# Nanobody variants against N-formylglutamate amidohydrolase

Target, N-formylglutamate amidohydrolase from Paracoccaceae: PFHASLAAEIARLVALGRRPALIAVHSFTPVYHGETRRVELGVIHDEDPTLSLAVIEAAQGRGLETRLNEPYSAAGDVTHTIRLHAVPLRLPNTMLEIRNDLIADAPAQKAIAERLAPILTQALRAANALR

Starting nanobody, numbered sequentially along the chain: DVQLVESGGGLVQAGGSLGLSCAASGTIGSIAYVGWYRQAPGKQREMVATSLSETVLNYADSAKGRFTISRDNAKNTVYLQMNSLKPEDTAVYYCNYFTRDSDGRFHEYWGQGTQVTVSS

Modelled complex:
């Protein structure tokens, strides 16, 4: 039902003449196989890196350790939602990986959302200029 | 056709340094980003360093402070200076170019890899 609902909403927006961006949001553990991950926000791209690169640029200087294709990359088959819904329609897309200690409770979730909102807004404006 | 040629790998003692280079030949288009990855035996390929622009650089935790990525866009060449090498840095190192052609399409290229071996 999730993928059918998402596909229906994308189709609705496209029918209205809109070009929606798809931002998949995931999380990852701060420690993996005994190694500490310092990346706080991973930005992963599929075939078209435009929005992902815009996110990285918008994140500069904002105190969030942001890295491209970490902790995962598209080669690891982790971009399924984007590949299914955005890539075939050539929609702007990116996948965000938030280190899950940063979203451990409601105050942390609100704090990270407030940090991400201006980053994503700036990135979407920059990526839209490249349409 | 684009070909990536890595060079600079080899055997070095712990504490030593190596400089890797990767030259792109052919018509490459504009560079979206370039980087270096590595793969040790029995492990997945991992990012070492990427250059999204001359000023926006990403380093893996294991590389930060010891390795420096740089590039020369006029020569279509990317470099990785590796200092204070450790046995754990032993791996095949691959360069990676992500480019955009004149039609606006993106292309990803990988080199064949160069072996770096750090002896204790």
């Amino acid at each position: 039902p999730f993928h059918a609902s998402l596909a229906a909403e994308i189709a609705r927006l496209v029918a209205l003449g809109r070009r929606p961006a798809l931002i998949a949001v995931h999380s990852f553990t701060p420690v993996y196989h005994g190694e500490t991950r310092r990346v706080e926000l991973g930005v992963i791209h599929d075939e078209d890196p435009t929005l992902s690169l815009a996110v990285i640029e918008a994140a500069q200087g904002r105190g969030l350790e942001t890295r491209l294709n970490e902790p995962y990359s598209a080669a690891g088959d982790v971009t399924h939602t984007i590949r299914l819904h955005a890539v075939p329609l050539r929609l702007p897309n990116t996948m965000l990986e938030i280190r899950n200690d940063l979203i451990a409770d409601a105050p942390a979730q609100k704090a990270i959302a407030e940090r991400l909102a201006p980053i994503l807004t700036q990135a979407l404006r920059a990526a839209n200029a490249l349409r | 056709d684009v070909q990536l040629v890595e060079s600079g790998g080899g055997l070095v003692q712990a504490g030593g340094s190596l400089g890797l280079s990767c030259a792109a030949s052919g018509t490459i288009g504009s560079i979206a980003y370039v980087g270096w990855y590595r793969q040790a035996p029995g492990k997945q390929r991992e990012m070492v360093a990427t250059s999204l622009s001359e000023t926006v650089l990403n380093y893996a935790d294991s590389a930060k402070g010891r390795f420096t990525i740089s590039r020369d866009n006029a020569k279509n060449t990317v470099y990785l200076q590796m200092n204070s090498l450790k046995p754990e840095d032993t791996a095949v190192y691959y360069c990676n170019y992500f480019t955009r052609d004149s039609d606006g399409r993106f292309h990803e290229y990988w080199g064949q890899g160069t072996q770096v071996t750090v002896s204790s």

All structures and outcomes here are computed predictions, with no laboratory measurement behind them.

## 1. F106R

F106R is predicted to be harmful. It trades an aromatic ring in the binder's CDR3 for a flexible, positively charged side chain. Neither the variant nor the starting design docks reliably, so contacts cannot explain the loss.

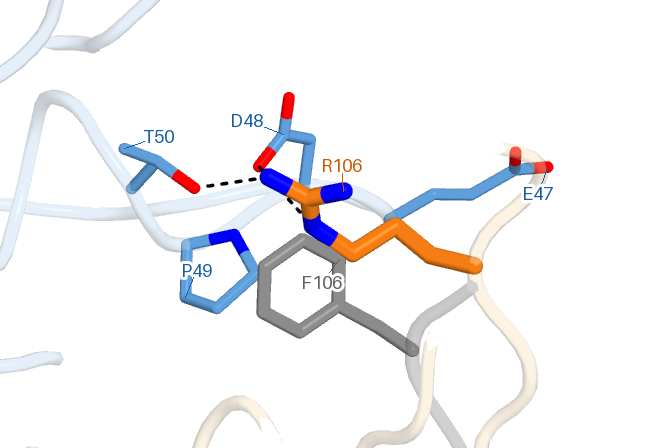
F106R near target E47, D48, P49 and T50, with the old side chain gray, the new one orange and target residues blue. Each close-up shows one of several predicted models, with close polar atoms joined by dashes; a bond that most other predictions lack is treated as absent in the text.

## 2. Y33T + V56K + F98N

With Y33T + V56K + F98N, the modelled interface deteriorates. The variant removes aromatic rings from CDR1 and CDR3 and adds a charge to CDR2. Its placement remains uncertain, and the three effects cannot be separated.

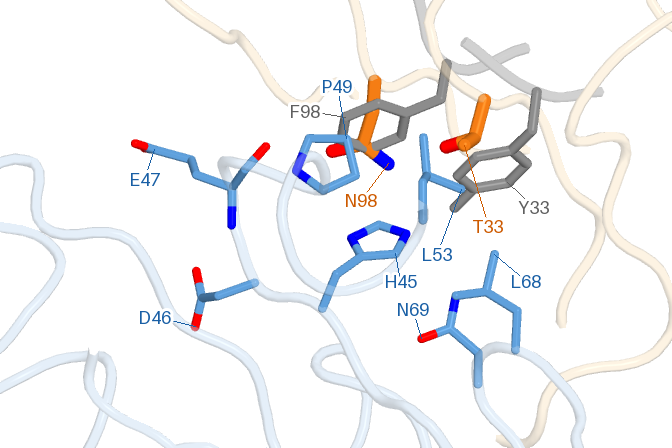
Y33T and F98N near target H45, P49, L53 and L68.

## 3. Y33N + L52A + V56D

Y33N + L52A + V56D is computed to be unfavorable. All three replacements reduce nonpolar surface in CDR1 or CDR2, which may leave less to bury, but there is no dependable docking to check this against.

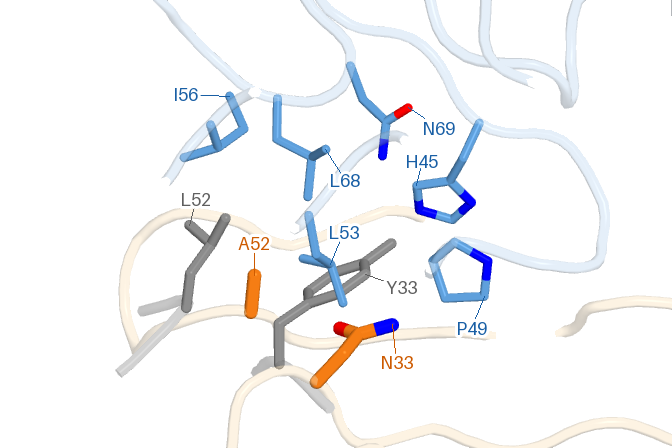
Y33N and L52A near target H45, L53, I56 and L68.

## 4. Y33L

Y33L is predicted to weaken binding. Leucine keeps this CDR1 position hydrophobic but lacks tyrosine's ring and hydroxyl. Although the contacts are unresolved, the result suggests that hydrophobicity alone is insufficient here.

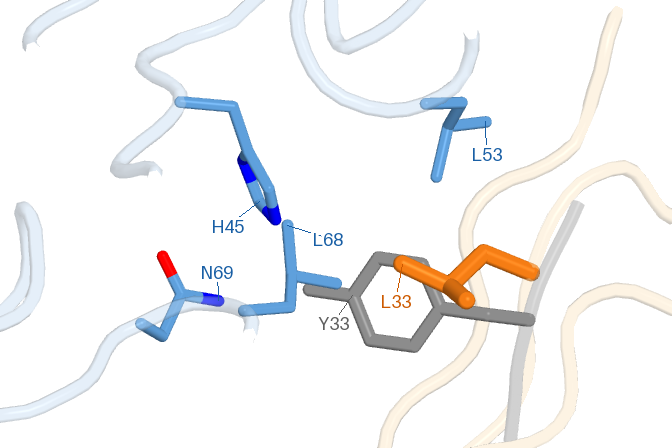
Y33L near target H45, L53, L68 and N69.

## 5. V56F

The predicted effect of V56F is negative. A large ring replaces a small branched side chain in CDR2, and the model still cannot place the binder with confidence. The starting design remains the incumbent.

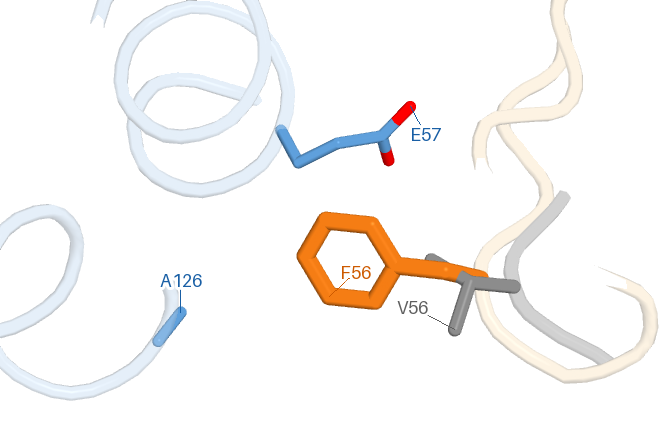
V56F near target E57 and A126, with the old binder laid onto the new pose.

## 6. F98N

With F98N, the modelled interface improves greatly, and this variant becomes the incumbent. The binder now docks in a defined way, yet N98 in CDR3 only grazes target H45. So slight a contact does not explain the gain; removing the bulky ring may instead relieve crowding or let CDR3 settle differently. Variant 2 also carried F98N, so its other replacements, singly or together, evidently outweigh the benefit.

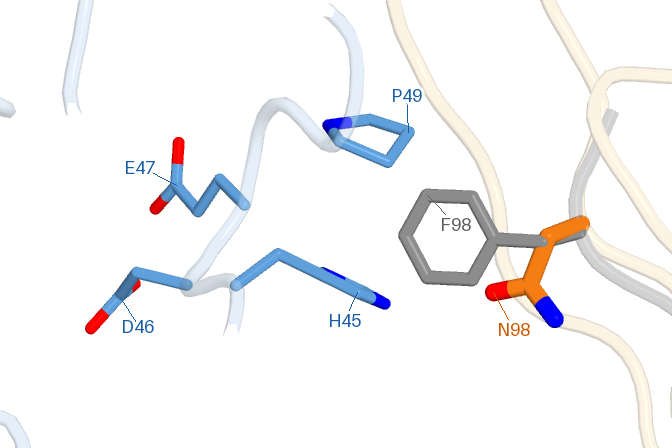
F98N near target H45, D46, E47 and P49.

## 7. Y59I

Y59I is predicted to be harmless but brings no gain, so Y59 stays. The backbone of this CDR2 tyrosine hydrogen-bonds to target R67, whereas the isoleucine makes no consistent contact. The binder also docks differently, so the tie says little about that bond's value.

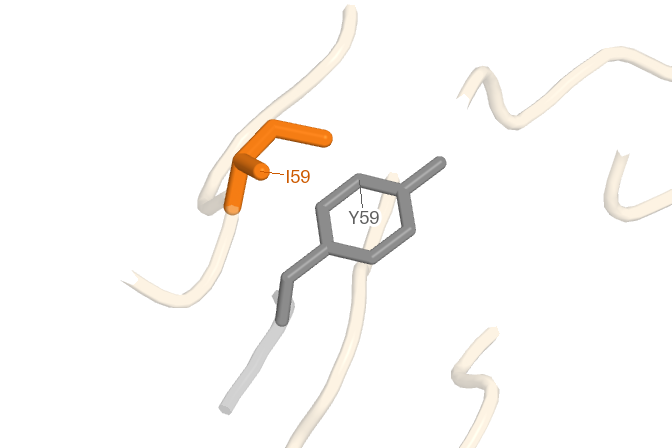
Y59I, with no target residue close enough to be drawn.

## 8. Y33K

Y33K is computed to be strongly unfavorable. In the incumbent, binder Y33 hydrogen-bonds to target H45 and N69 and rests against H45, L53 and L68. With lysine, reliable docking disappears. This partly nonpolar site probably needs a broad ring with a polar tip, consistent with leucine's poor showing in variant 4.

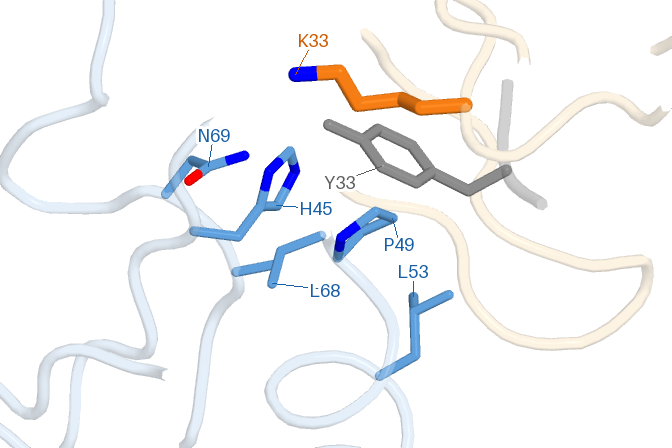
Y33K near target H45, P49, L53, L68 and N69.

## 9. N58Q

N58Q is predicted to strengthen binding and joins F98N in the incumbent. Binder N58, in CDR2, lies against target R67. Glutamine keeps that contact, also touches L68 and hydrogen-bonds to the L68 backbone. Its extra methylene probably brings the amide within reach of this target strand. The gain comes despite a lost contact between framework D61 and target R38.

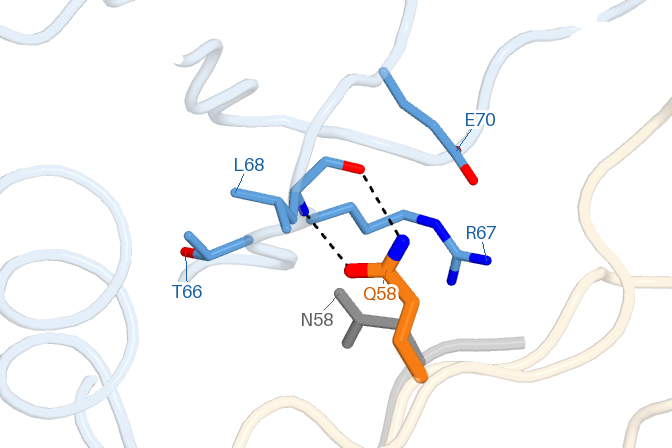
N58Q beside target T66, R67, L68 and E70.

## 10. L52I

L52I leaves the modelled interface essentially unchanged and is not kept. Binder L52, in CDR2, packs against target L53 and L68; isoleucine retains L68 and exchanges L53 for I56. This hydrophobic patch between helix and strand appears to accept either shape.

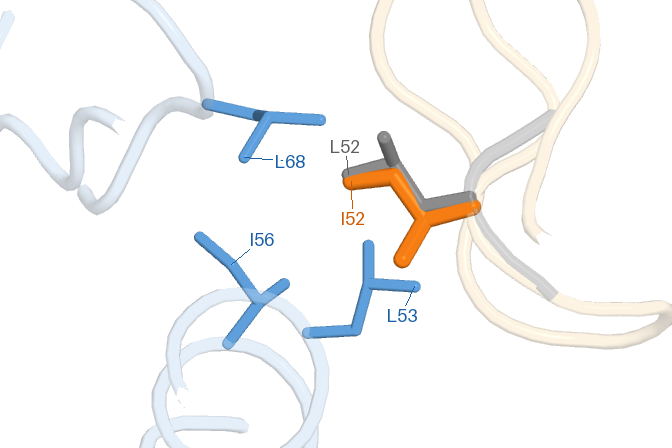
L52I beside target L53, I56 and L68.

## 11. L52V + N98L + F106Y

The predicted effect of L52V + N98L + F106Y is neutral, and the incumbent stands. Binder V52 meets target I56 and L68, as isoleucine did. L98 reaches target P49, where N98 has no persistent contact in the incumbent. Y106 preserves phenylalanine's packing against target D48 and P49 and adds a hydrogen bond to T50.

Elsewhere, binder M47 and D61 gain contacts with target E70 and R38, respectively, while binder Y33 loses target L53 and binder G104 loses its backbone hydrogen bond to target R90. Gains and losses may cancel.

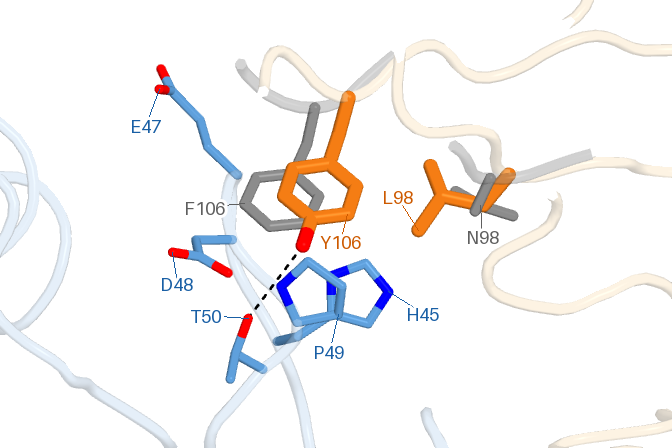
F106Y and N98L near target H45, D48, P49 and T50.

## 12. F106V

F106V is computed to make little difference and is not adopted. The smaller valine keeps target P49 but loses D48. Neighboring CDR3 residues may compensate: R100 hydrogen-bonds to target T50 and R105 packs against target R90, although the G104 bond to R90 goes. A ring at 106 therefore seems dispensable.

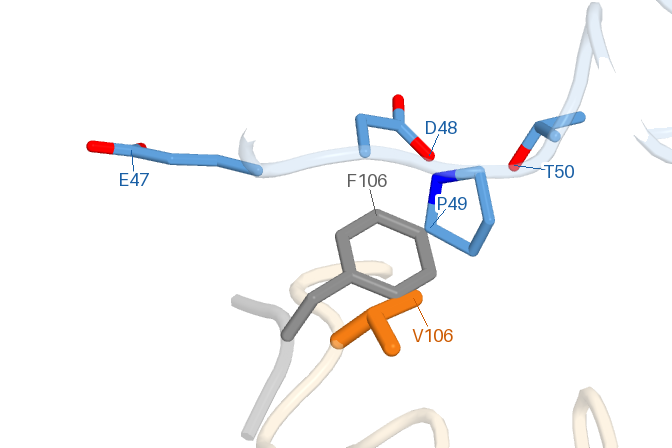
F106V near target E47, D48, P49 and T50.

## 13. S53F

S53F is predicted to weaken binding. Binder S53, in CDR2, hydrogen-bonds to E57 on the target helix. Phenylalanine lies against target L53 and E57 but offers the carboxylate no hydrogen bond, probably a poor trade. The bond from binder G104 to target R90 also disappears, though variants 11 and 12 lose it without net harm.

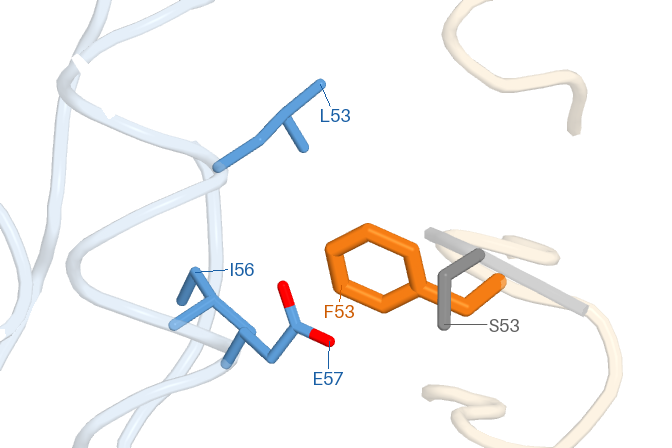
S53F beside target L53, I56 and E57.

## 14. F106D

Under F106D, the modelled interface deteriorates sharply. The packing of binder F106 against target D48 and P49 gives way to uncertain docking. Aspartate would bring a negative charge to an already acidic loop, making repulsion plausible. Since arginine also fared badly, albeit in the starting design, and valine is tolerated, the broader preference may be for an uncharged side chain covering P49.

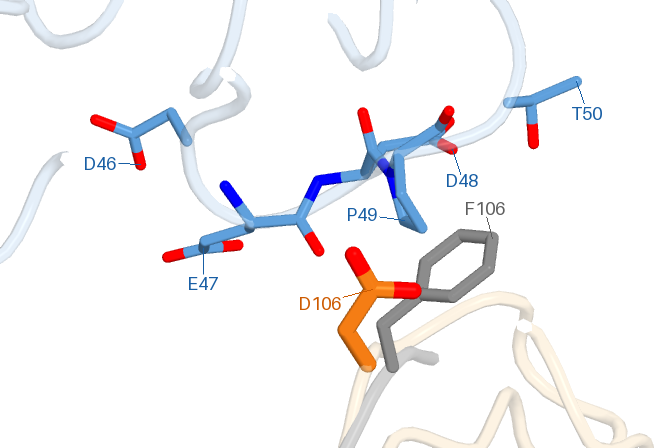
F106D near target D46, E47, D48 and P49, with the variant laid onto the earlier design's pose.

## 15. Y33V + Q58M + F106K

Y33V + Q58M + F106K is predicted to be very harmful. In the incumbent, Y33 hydrogen-bonds to target H45 and packs against H45, P49, L53 and L68, Q58 bonds to the target's L68 backbone, and F106 covers target D48 and P49. The variant removes both rings and the amide, and no longer docks convincingly. Any of these changes could contribute.

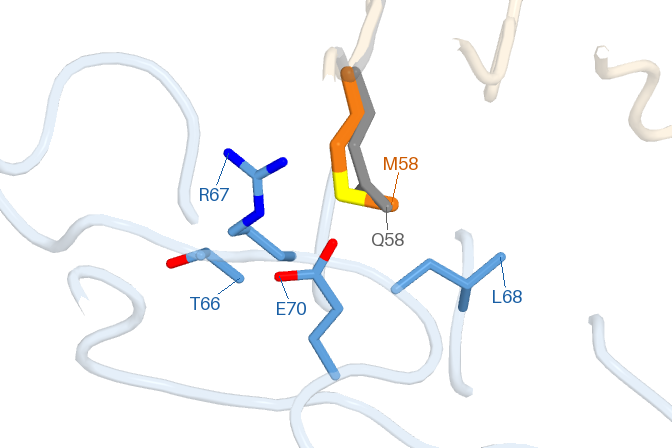
Q58M near target T66, R67, L68 and E70, with the variant laid onto the earlier design's pose.

## 16. A32L + G104Y + R105Y

A32L + G104Y + R105Y is computed to be favorable, and all three replacements enter the incumbent. In CDR1, A32 only brushes target P49 and L53, while leucine packs against P49. In CDR3, Y104 keeps glycine's backbone hydrogen bond to target R90. Binder R105 holds a positive charge near that same arginine, whereas the neutral Y105 touches it lightly. Better packing and reduced repulsion are both plausible causes, but neither is isolated.

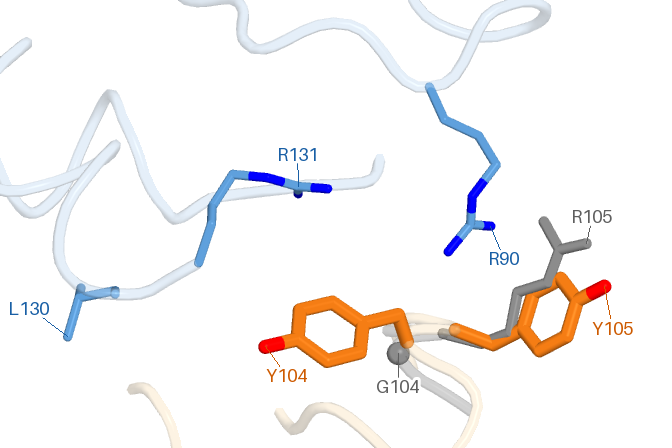
G104Y and R105Y near target R90, L130 and R131.

## 17. Y33T + Y105E + F106Y

The predicted effect of Y33T + Y105E + F106Y is strongly negative. Binder E105 turns a light contact with target R90 into a salt bridge, and Y106 adds hydrogen bonds to target D48 and T50 while still packing against E47, D48 and P49. However, T33 retains only target L53, losing H45, P49 and L68. Binder L52 also loses target L53, and the salt bridge from binder D61 to target R38 breaks.

Given the single replacements in variants 4 and 8, losing Y33 is the likeliest cause, though this combination cannot prove it.

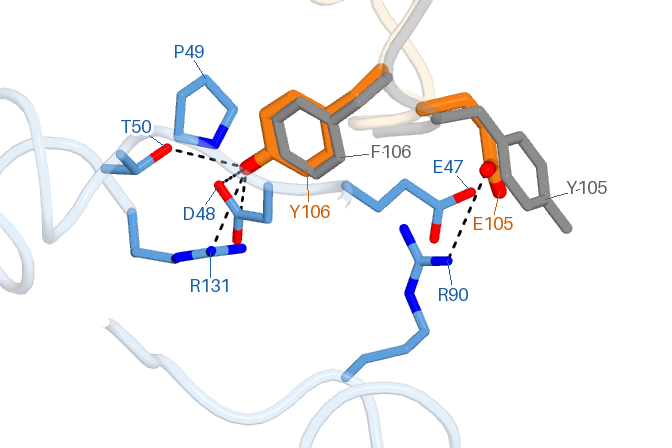
F106Y and Y105E near target D48, P49, T50 and R90.

## 18. V56I + Q58N + Y104G

With V56I + Q58N + Y104G, the modelled interface deteriorates. Isoleucine at binder position 56 extends valine's contact with target Q60 to target I56 and E57. N58 still touches target R67 but loses the bond to the L68 backbone, while G104 keeps the backbone bond to target R90. Binder S53 also loses its hydrogen bond to target E57, and binder K64 comes near the like-charged target R67. Reversing the helpful N58Q probably contributes, but the other replacements may too.

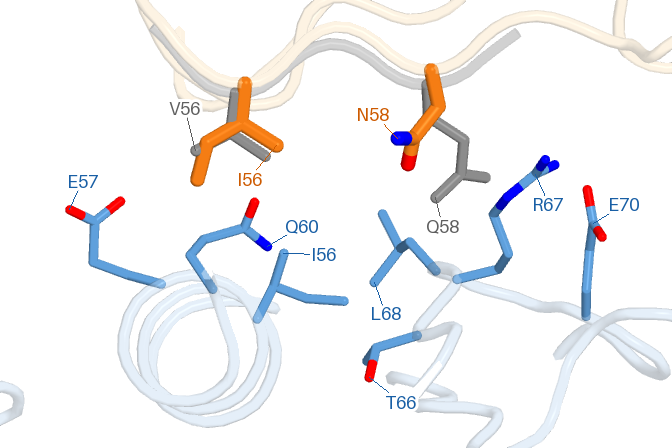
V56I and Q58N near target I56, E57, Q60, R67 and L68.

## What the predictions favor

The best design is variant 16, carrying A32L + N58Q + F98N + G104Y + R105Y. Its modelled interface is confidently placed and far better than the starting one.

Final sequence: DVQLVESGGGLVQAGGSLGLSCAASGTIGSILYVGWYRQAPGKQREMVATSLSETVLQYADSAKGRFTISRDNAKNTVYLQMNSLKPEDTAVYYCNYNTRDSDYYFHEYWGQGTQVTVSS

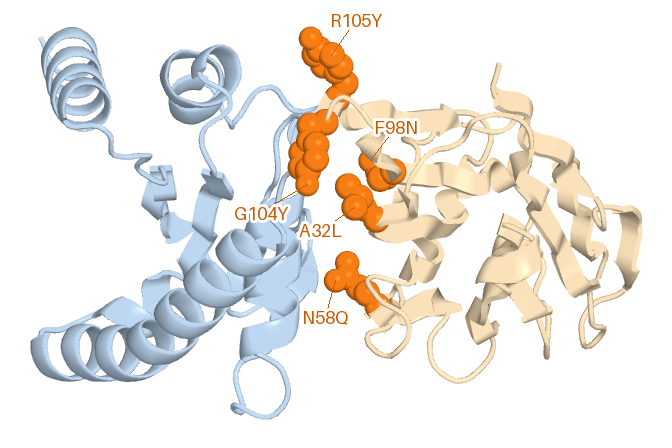
The whole final complex, with the target pale blue, the binder pale orange and side chains that differ from the start as orange spheres.

The predictions favor tyrosine at binder position 33, hydrogen-bonded to target H45 and covering P49, L53 and L68. Around it, they favor an aliphatic residue at 52 for the target's hydrophobic patch, serine at 53 for target E57, and glutamine at 58 to reach the target's L68 backbone. Position 106 suits an uncharged side chain over target P49, which binder L32 also contacts. Replacing F98 with asparagine gives the largest predicted gain, apparently indirectly.

At the edges, binder V56 touches target Q60, the binder backbone at 59 and 104 bonds to target R67 and R90, respectively, and binder D61 pairs with target R38. Binder K64 also lies near R38, a possible repulsion that remains untested. Tyrosines at 104 and 105 have support only in combination with L32.

The predictions argue against replacing Y33, placing phenylalanine at 53 or 98, or putting a charge at 106, especially a negative one. Extra contacts elsewhere are not expected to make up for losing the tyrosine at 33.